The target is a 2Fe-2S ferredoxin-type domain-containing protein.

Target sequence: MKIVVADRDGVAHELDAVEGWRVMEIVRAHGVKLGAECGGSSVCGECRVRVAPEWQNKLHEPRDEELDRLDEHLAGDDERLSCQLIFSEELNGLTLSLPDAA

Starting nanobody, numbered sequentially along the chain: QVQLVESGGGLVQAGGSLRLSCAASGFTVDNKLMYWYRQAPGKEREWVAAIISSYGTTEYADSVKGRFTISRDNAKNTVYLQMNSLKPEDTAVYYCYVLMRRSYWGQGTQVTVSA

Computed backbone of the complex, before any changes:
Amino acid sequence: MKIVVADRDGVAHELDAVEGWRVMEIVRAHGVKLGAECGGSSVCGECRVRVAPEWQNKLHEPRDEELDRLDEHLAGDDERLSCQLIFSEELNGLTLSLPDAA
Amino acid sequence: QVQLVESGGGLVQAGGSLRLSCAASGFTVDNKLMYWYRQAPGKEREWVAAIISSYGTTEYADSVKGRFTISRDNAKNTVYLQMNSLKPEDTAVYYCYVLMRRSYWGQGTQVTVSA
């Protein structure tokens, strides 16, 4: 199973994904640069990802805490916190990019 | 400045073929996530095809598999969608899309397939 990620240079990566892992953990485990300072927090604005259009409606709705963090970083409507996304078989092929810092 | 400019749309009879082009500027297409989407009147925009790796891995929506082919020409910095065996349900505006730090859409090109 995999996720597909465009890194901050726009380069595409197919990353082997493990069910039950947070998407943030999958990205970091493959050495793809993500926000450096999302240590220890379950909701962190540093782990923002942009979600490809065909995936936006397949994700669970964000909780109020996630929405607050996204608003604090002026995130677009297509962004989620990757620490709040738990990889499962339903997300096989999930496609993301790493957006600009706020 | 990133730009995507689609061309090649038009009117074609069912069973016919068209080739769409997406000329990119402001970035190189060779290792980017490049997509075609389409939107029929009154419907949500839907994914059609993608190139998802620098090695040219391609994926297609089930509705177009075997009929459509996405490709790229890195020398021309252009992505193509070859559409064969066209059906009236393929009638839509077709959009080129790239996912980088930001999402970028082309303006779209109309494809109309008459019975």

All structures and effects described here were predicted, and none rests on measurement.

## Design 1: positions 33 and 97

The binder was edited from L to Y at position 33 and Y to F at position 97. Its complex was predicted to be far looser than that of the reference, the best design so far, here the starting nanobody. L33 in CDR1 had rested against target V4, A6 and A12, and Y97 in CDR3 against target P53. The variant could not be placed reliably, so the harm could not be traced to either edit.

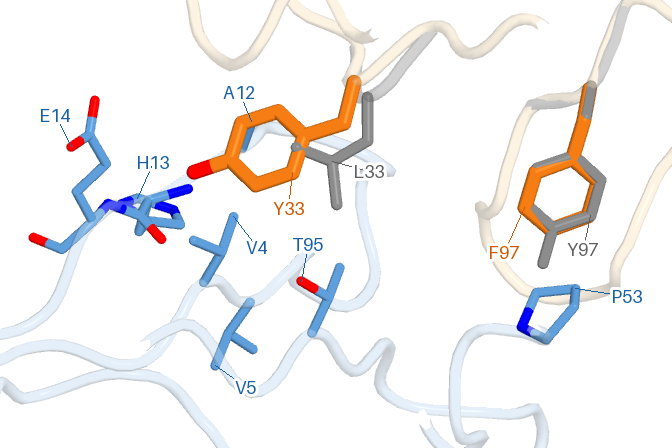
L to Y at 33 and Y to F at 97 are laid onto the earlier pose near target V4, A12 and P53, with old side chains gray, new ones orange and target residues blue. Here and below, any dashes link polar atoms that lie close in one sampled model; the description keeps to bonds found in a majority of the models.

## Design 2: position 97

In simulations, the variant with only Y to F at position 97 bound about as favorably as the reference. The ring still lay against target P53, so the hydroxyl seemed dispensable. This pointed to Y33 as the likely difficulty in design 1.

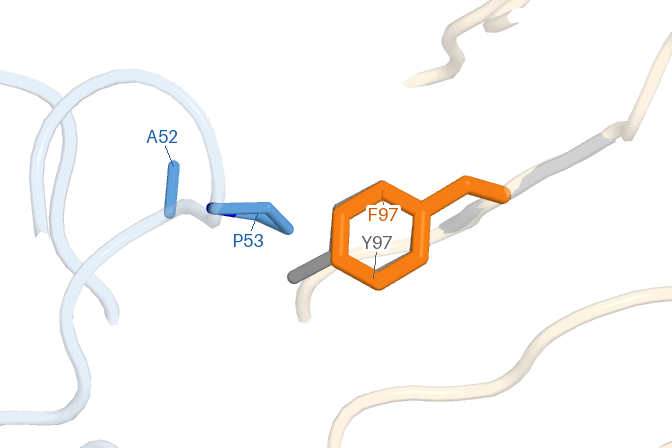
Y to F at 97 is shown beside target A52 and P53.

## Design 3: positions 33 and 101

Editing L to F at position 33 and R to N at position 101 seemed, in the model, to hurt binding badly. R101 in CDR3 had touched target R8, P99 and D100, hydrogen-bonded to the backbone of R8 and formed a salt bridge with D100. Asparagine lacks that reach and charge, while F33 added bulk. With no dependable pose, either could have been responsible.

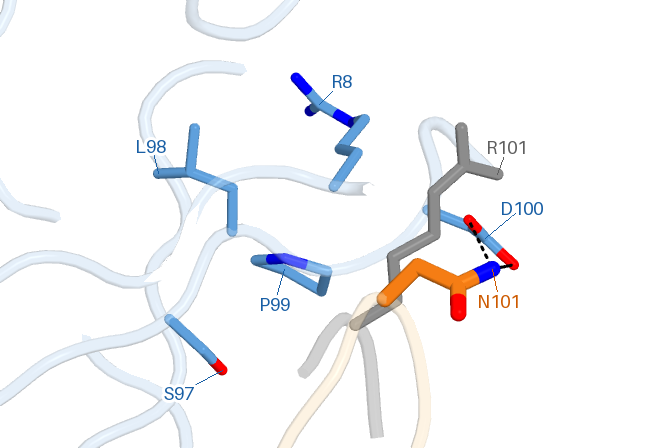
R to N at 101 is shown with target R8, P99 and D100.

## Design 4: positions 52 and 99

With I to F at position 52 and L to H at position 99, the binder was predicted to bind much less tightly. I52 in CDR2 had contacted target V4 and E14, while L99 in CDR3 had nestled among target R50, A52 and T95 to S97. Rigid rings may have fitted poorly where branched aliphatic chains had sat, but no trustworthy complex emerged to show this.

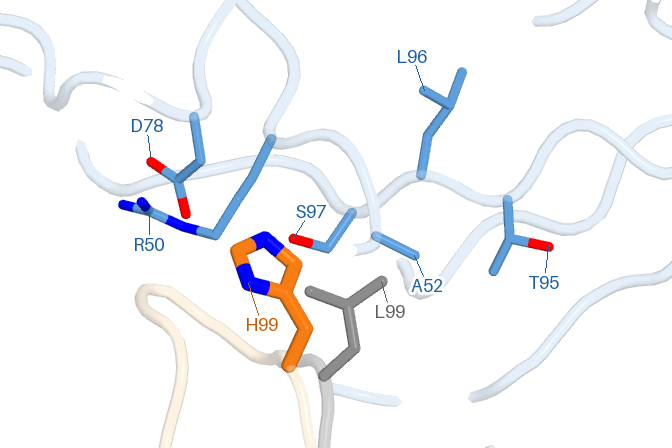
L to H at 99 is laid onto the earlier pose among target R50, A52 and T95 to S97.

## Design 5: positions 32 and 35

After edits from K to S at position 32 and Y to S at position 35, the binder was expected to bind more readily, and it became the reference. Both sites lie in CDR1. K32 had leaned on target G10, whereas S32 only grazed G10 and A12. Y35 had brushed target E54 and T95, and S35 made no lasting contact.

Nearby, binder L33 left target A6 and A12 for T95, and binder T57 settled against target E14. Removing the large ring may have let the interface rearrange, although the paired edits left this uncertain.

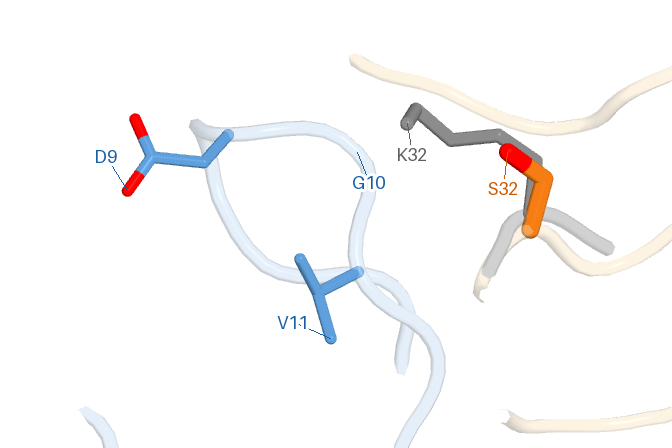
K to S at 32 is shown near target D9, G10 and V11.

## Design 6: position 103

The complex bearing S to L at position 103 was likely looser than the reference, by prediction. S103 in CDR3 had lightly touched target R50 and D78. Leucine instead met target P53, and binder Y37 and Y97 gained hydrogen bonds to target E54. These added contacts did not explain the loss, though a large nonpolar group may have suited the charged surroundings poorly.

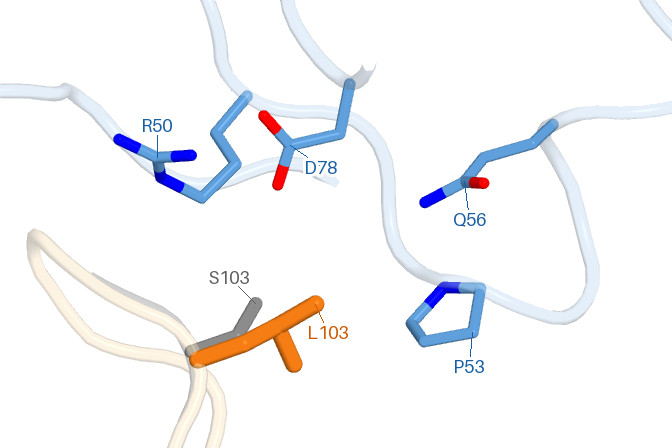
S to L at 103 is shown with target R50, P53 and D78.

## Design 7: positions 52 and 99

In simulations, the variant with I to M at position 52 and L to M at position 99 bound far less favorably. No reliable pose replaced the contacts of I52 with target V4 and E14, or of L99 around target T95 to S97. Methionine is nonpolar but unbranched and flexible, which suggested that shape mattered at one or both sites.

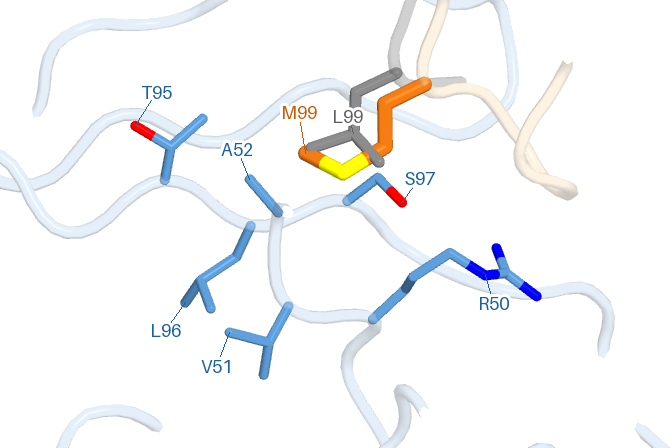
L to M at 99 is shown among target R50, A52 and T95 to S97.

## Design 8: position 97

Editing Y to H at position 97 seemed to hurt predicted binding severely. Histidine still touched target P53, and binder S54 and Y55 even gained contacts along target A12 to E14, so the contacts alone did not account for the result. Since phenylalanine had been tolerated, the smaller, more polar ring was probably a poorer partner for proline.

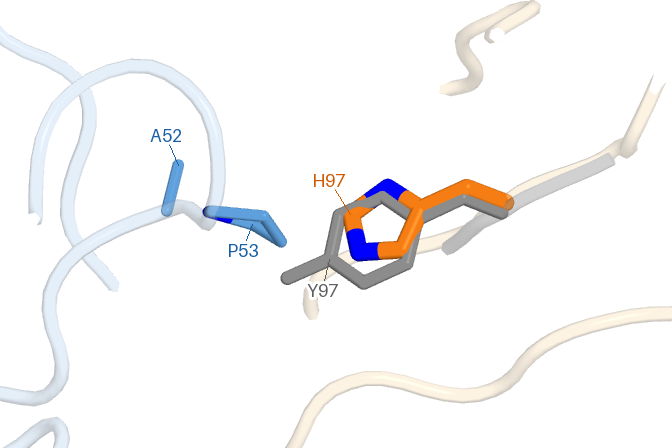
Y to H at 97 is shown beside target A52 and P53.

## Design 9: position 97

With Y to S at position 97, the modelled binder appeared to bind far less tightly. The ring that had covered target P53 was gone, and the binder found no dependable placement. Together, the variants at this position suggested a need for a large, mostly nonpolar aromatic face.

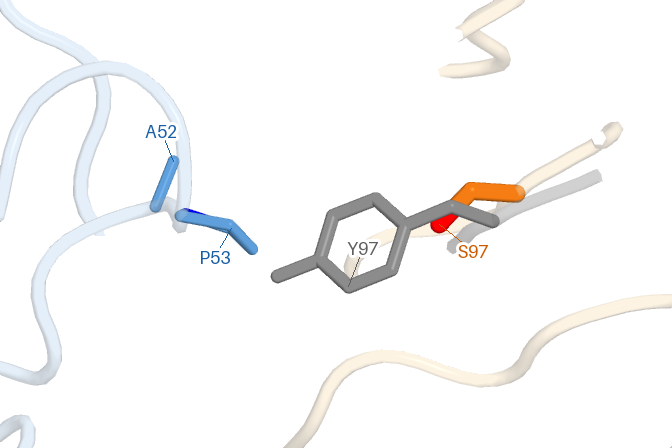
Y to S at 97 is shown beside target A52 and P53.

## Design 10: positions 33 and 97

Given L to Y at position 33 and Y to F at position 97, the binder was now predicted to bind more readily, and it became the reference. L33 had touched target V4 and T95. Y33 kept the T95 contact and added a hydrogen bond to target E54, which leucine could not make. F97 stayed against target P53.

The same edits had fared very poorly in design 1, before S32 and S35 were present. Y33 now reached the target residues that Y35 had once brushed, so the two tyrosines may have competed for space.

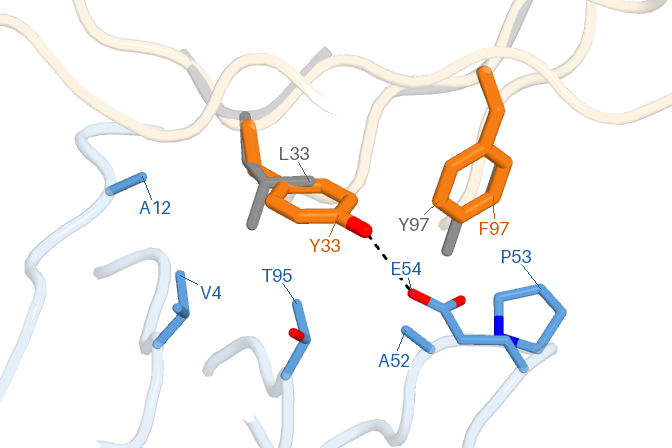
L to Y at 33 and Y to F at 97 are shown with target P53, E54 and T95.

## Design 11: position 53

The computed complex bearing S to R at position 53 was much looser than the reference. S53 in CDR2 had hydrogen-bonded to target E14. Arginine might have paired with that acid, yet it only skimmed target A12 and E14. The long side chain probably lacked room to make use of its charge.

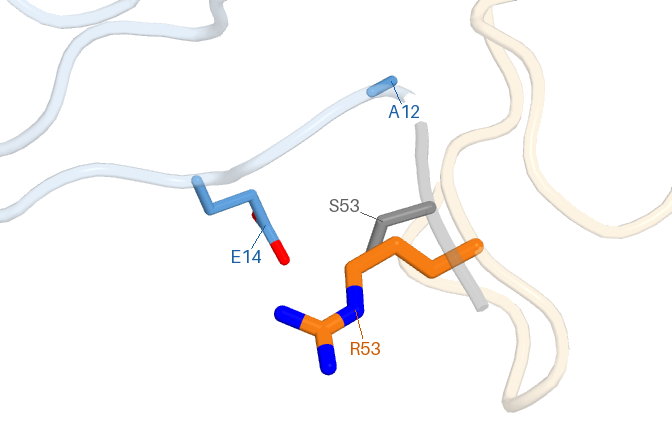
S to R at 53 is shown near target A12 and E14.

## Design 12: positions 32 and 52

In simulations, the variant with S to N at position 32 and I to T at position 52 bound far less favorably. S32 had made only glancing contact with target G10 and A12, while I52 had lain against target V4 and E14. Threonine's hydroxyl may have been unwelcome beside valine, but the pose was too uncertain to tell, and N32 could also have contributed.

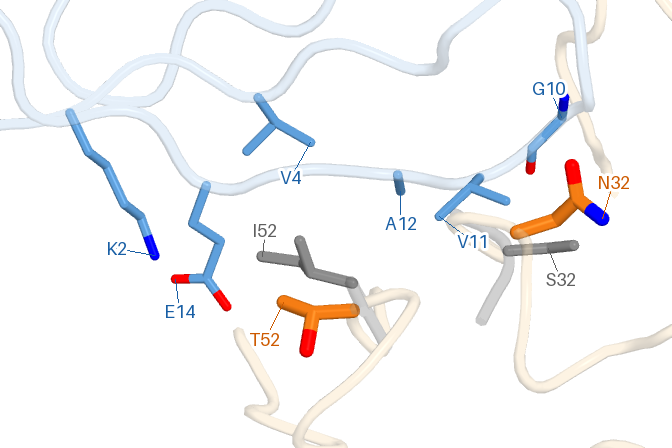
I to T at 52 and S to N at 32 are laid onto the earlier pose near target V4, G10, A12 and E14.

## Design 13: position 32

Editing S to K at position 32 seemed to help modelled binding, and this design became the reference. The restored lysine lay against target G10, where serine had scarcely reached, probably using its long hydrocarbon stem.

This design differed from design 1 only in having serine rather than tyrosine at position 35. That edit therefore appeared to be what made Y33 usable, and it was also the likelier source of the gain in design 5.

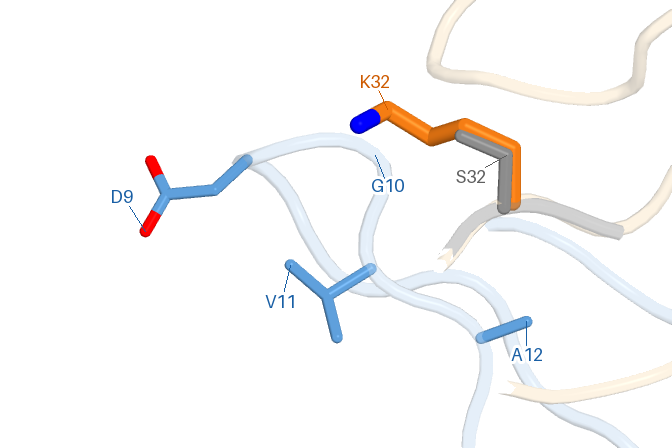
S to K at 32 is shown along target D9 to A12.

## Design 14: positions 52 and 103

With I to R at position 52 and S to G at position 103, the binder was predicted to bind much less tightly. R52 kept the contacts with target V4 and E14 and added a salt bridge to E14, while G103 only grazed target R50. However, binder E59 lost its salt bridge to target K2, and binder L99 lost contact with target R50. The new ion pair may have come at the expense of the old one, though the two edits were not separated.

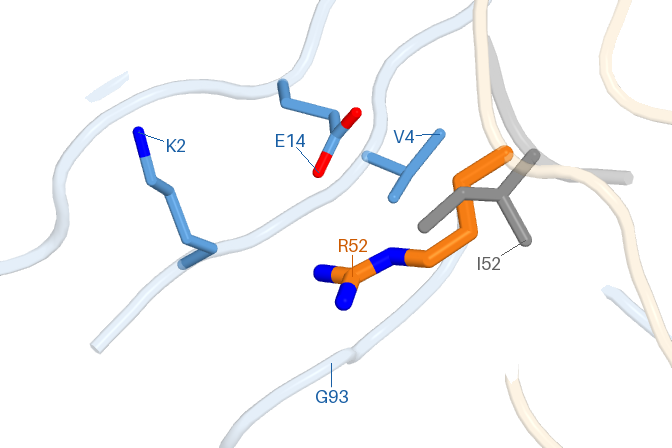
I to R at 52 is shown with target K2, V4 and E14.

## Design 15: positions 52 and 101

After edits from I to V at position 52 and R to W at position 101, the binder was expected to bind about as before, and the reference stood. Valine, also branched and nonpolar, preserved the contacts with target V4 and E14. W101 gave up arginine's contacts with target R8 and its salt bridge to D100, but spread across target D9, G10, P99 and D100 and kept the backbone hydrogen bond to target R50. Broad surface contact may have made up for the lost charge.

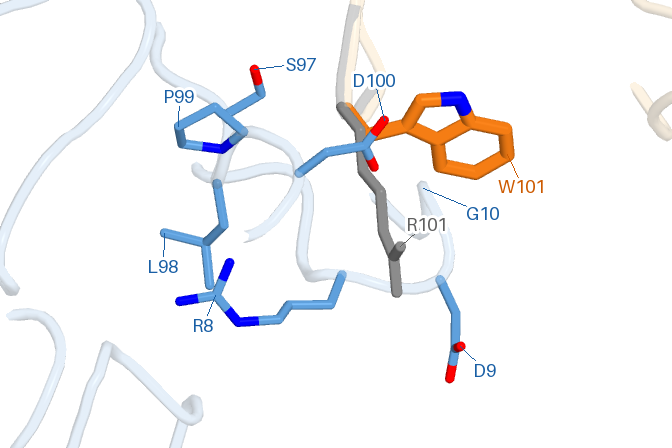
R to W at 101 is shown among target R8 to G10, P99 and D100.

## Design 16: positions 53 and 103

The complex bearing S to G at position 53 and S to T at position 103 was predicted to be tighter, and both edits were kept. G53 lost serine's hydrogen bond to target E14 and only brushed target A12. T103 stayed lightly in touch with target R50 and D78, while binder L99 lost its R50 contact. The contacts did not explain the gain, and neither edit could be credited alone.

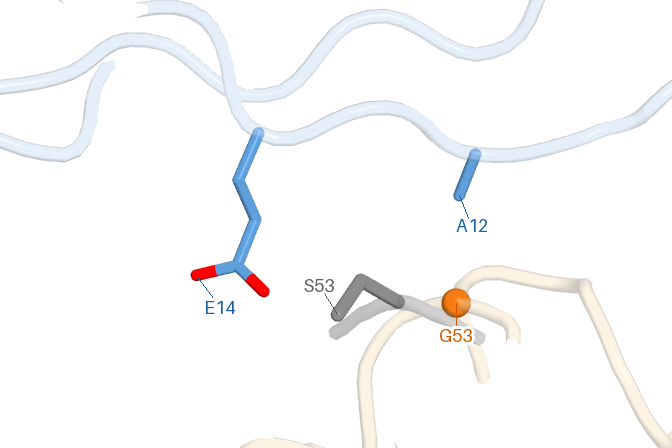
S to G at 53 is shown near target A12 and E14.

## The final design

Design 16 was the best overall and was predicted to bind far better than the starting nanobody, with a confidently modelled interface. It carried L to Y at 33, Y to S at 35, S to G at 53, Y to F at 97 and S to T at 103.

Final sequence: QVQLVESGGGLVQAGGSLRLSCAASGFTVDNKYMSWYRQAPGKEREWVAAIIGSYGTTEYADSVKGRFTISRDNAKNTVYLQMNSLKPEDTAVYYCFVLMRRTYWGQGTQVTVSA

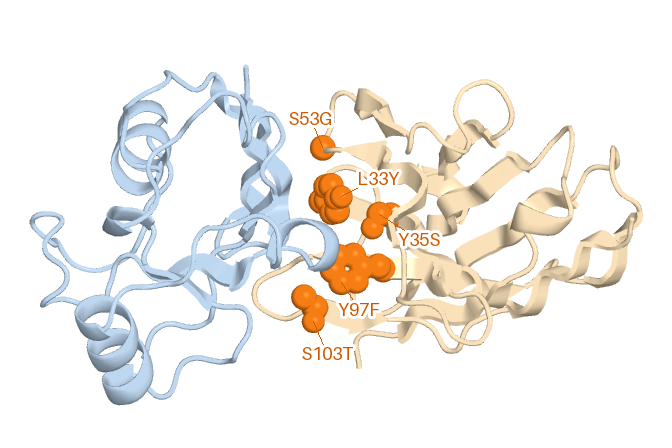
The final complex is shown with the target pale blue, the binder pale orange and side chains that differ from the start as orange spheres.

## What the target wanted

Around target P53 and E54, the predictions favored aromatic residues: F or Y at binder position 97, supported by framework Y37, W47 and W105. Y33 added a hydrogen bond to E54, but was favored only with the small S35 beside it.

Along the target's strands, the favored designs kept branched nonpolar side chains, with I or V at 52 against V4 and L99 against T95 to S97. Other choices there fared poorly, though always in paired edits. Binder T57 hydrogen-bonded to target E14, binder E59 paired with target K2, and binder N31 and M100 made backbone hydrogen bonds to target A12 and S97. Lysine was preferred to serine at 32, over target G10, and a large residue, R or perhaps W, suited position 101 beside target P99 and D100.

The predictions favored keeping positions 53 and 103 small. They argued against R at 53, L at 103, H or S at 97, and tyrosines at both 33 and 35.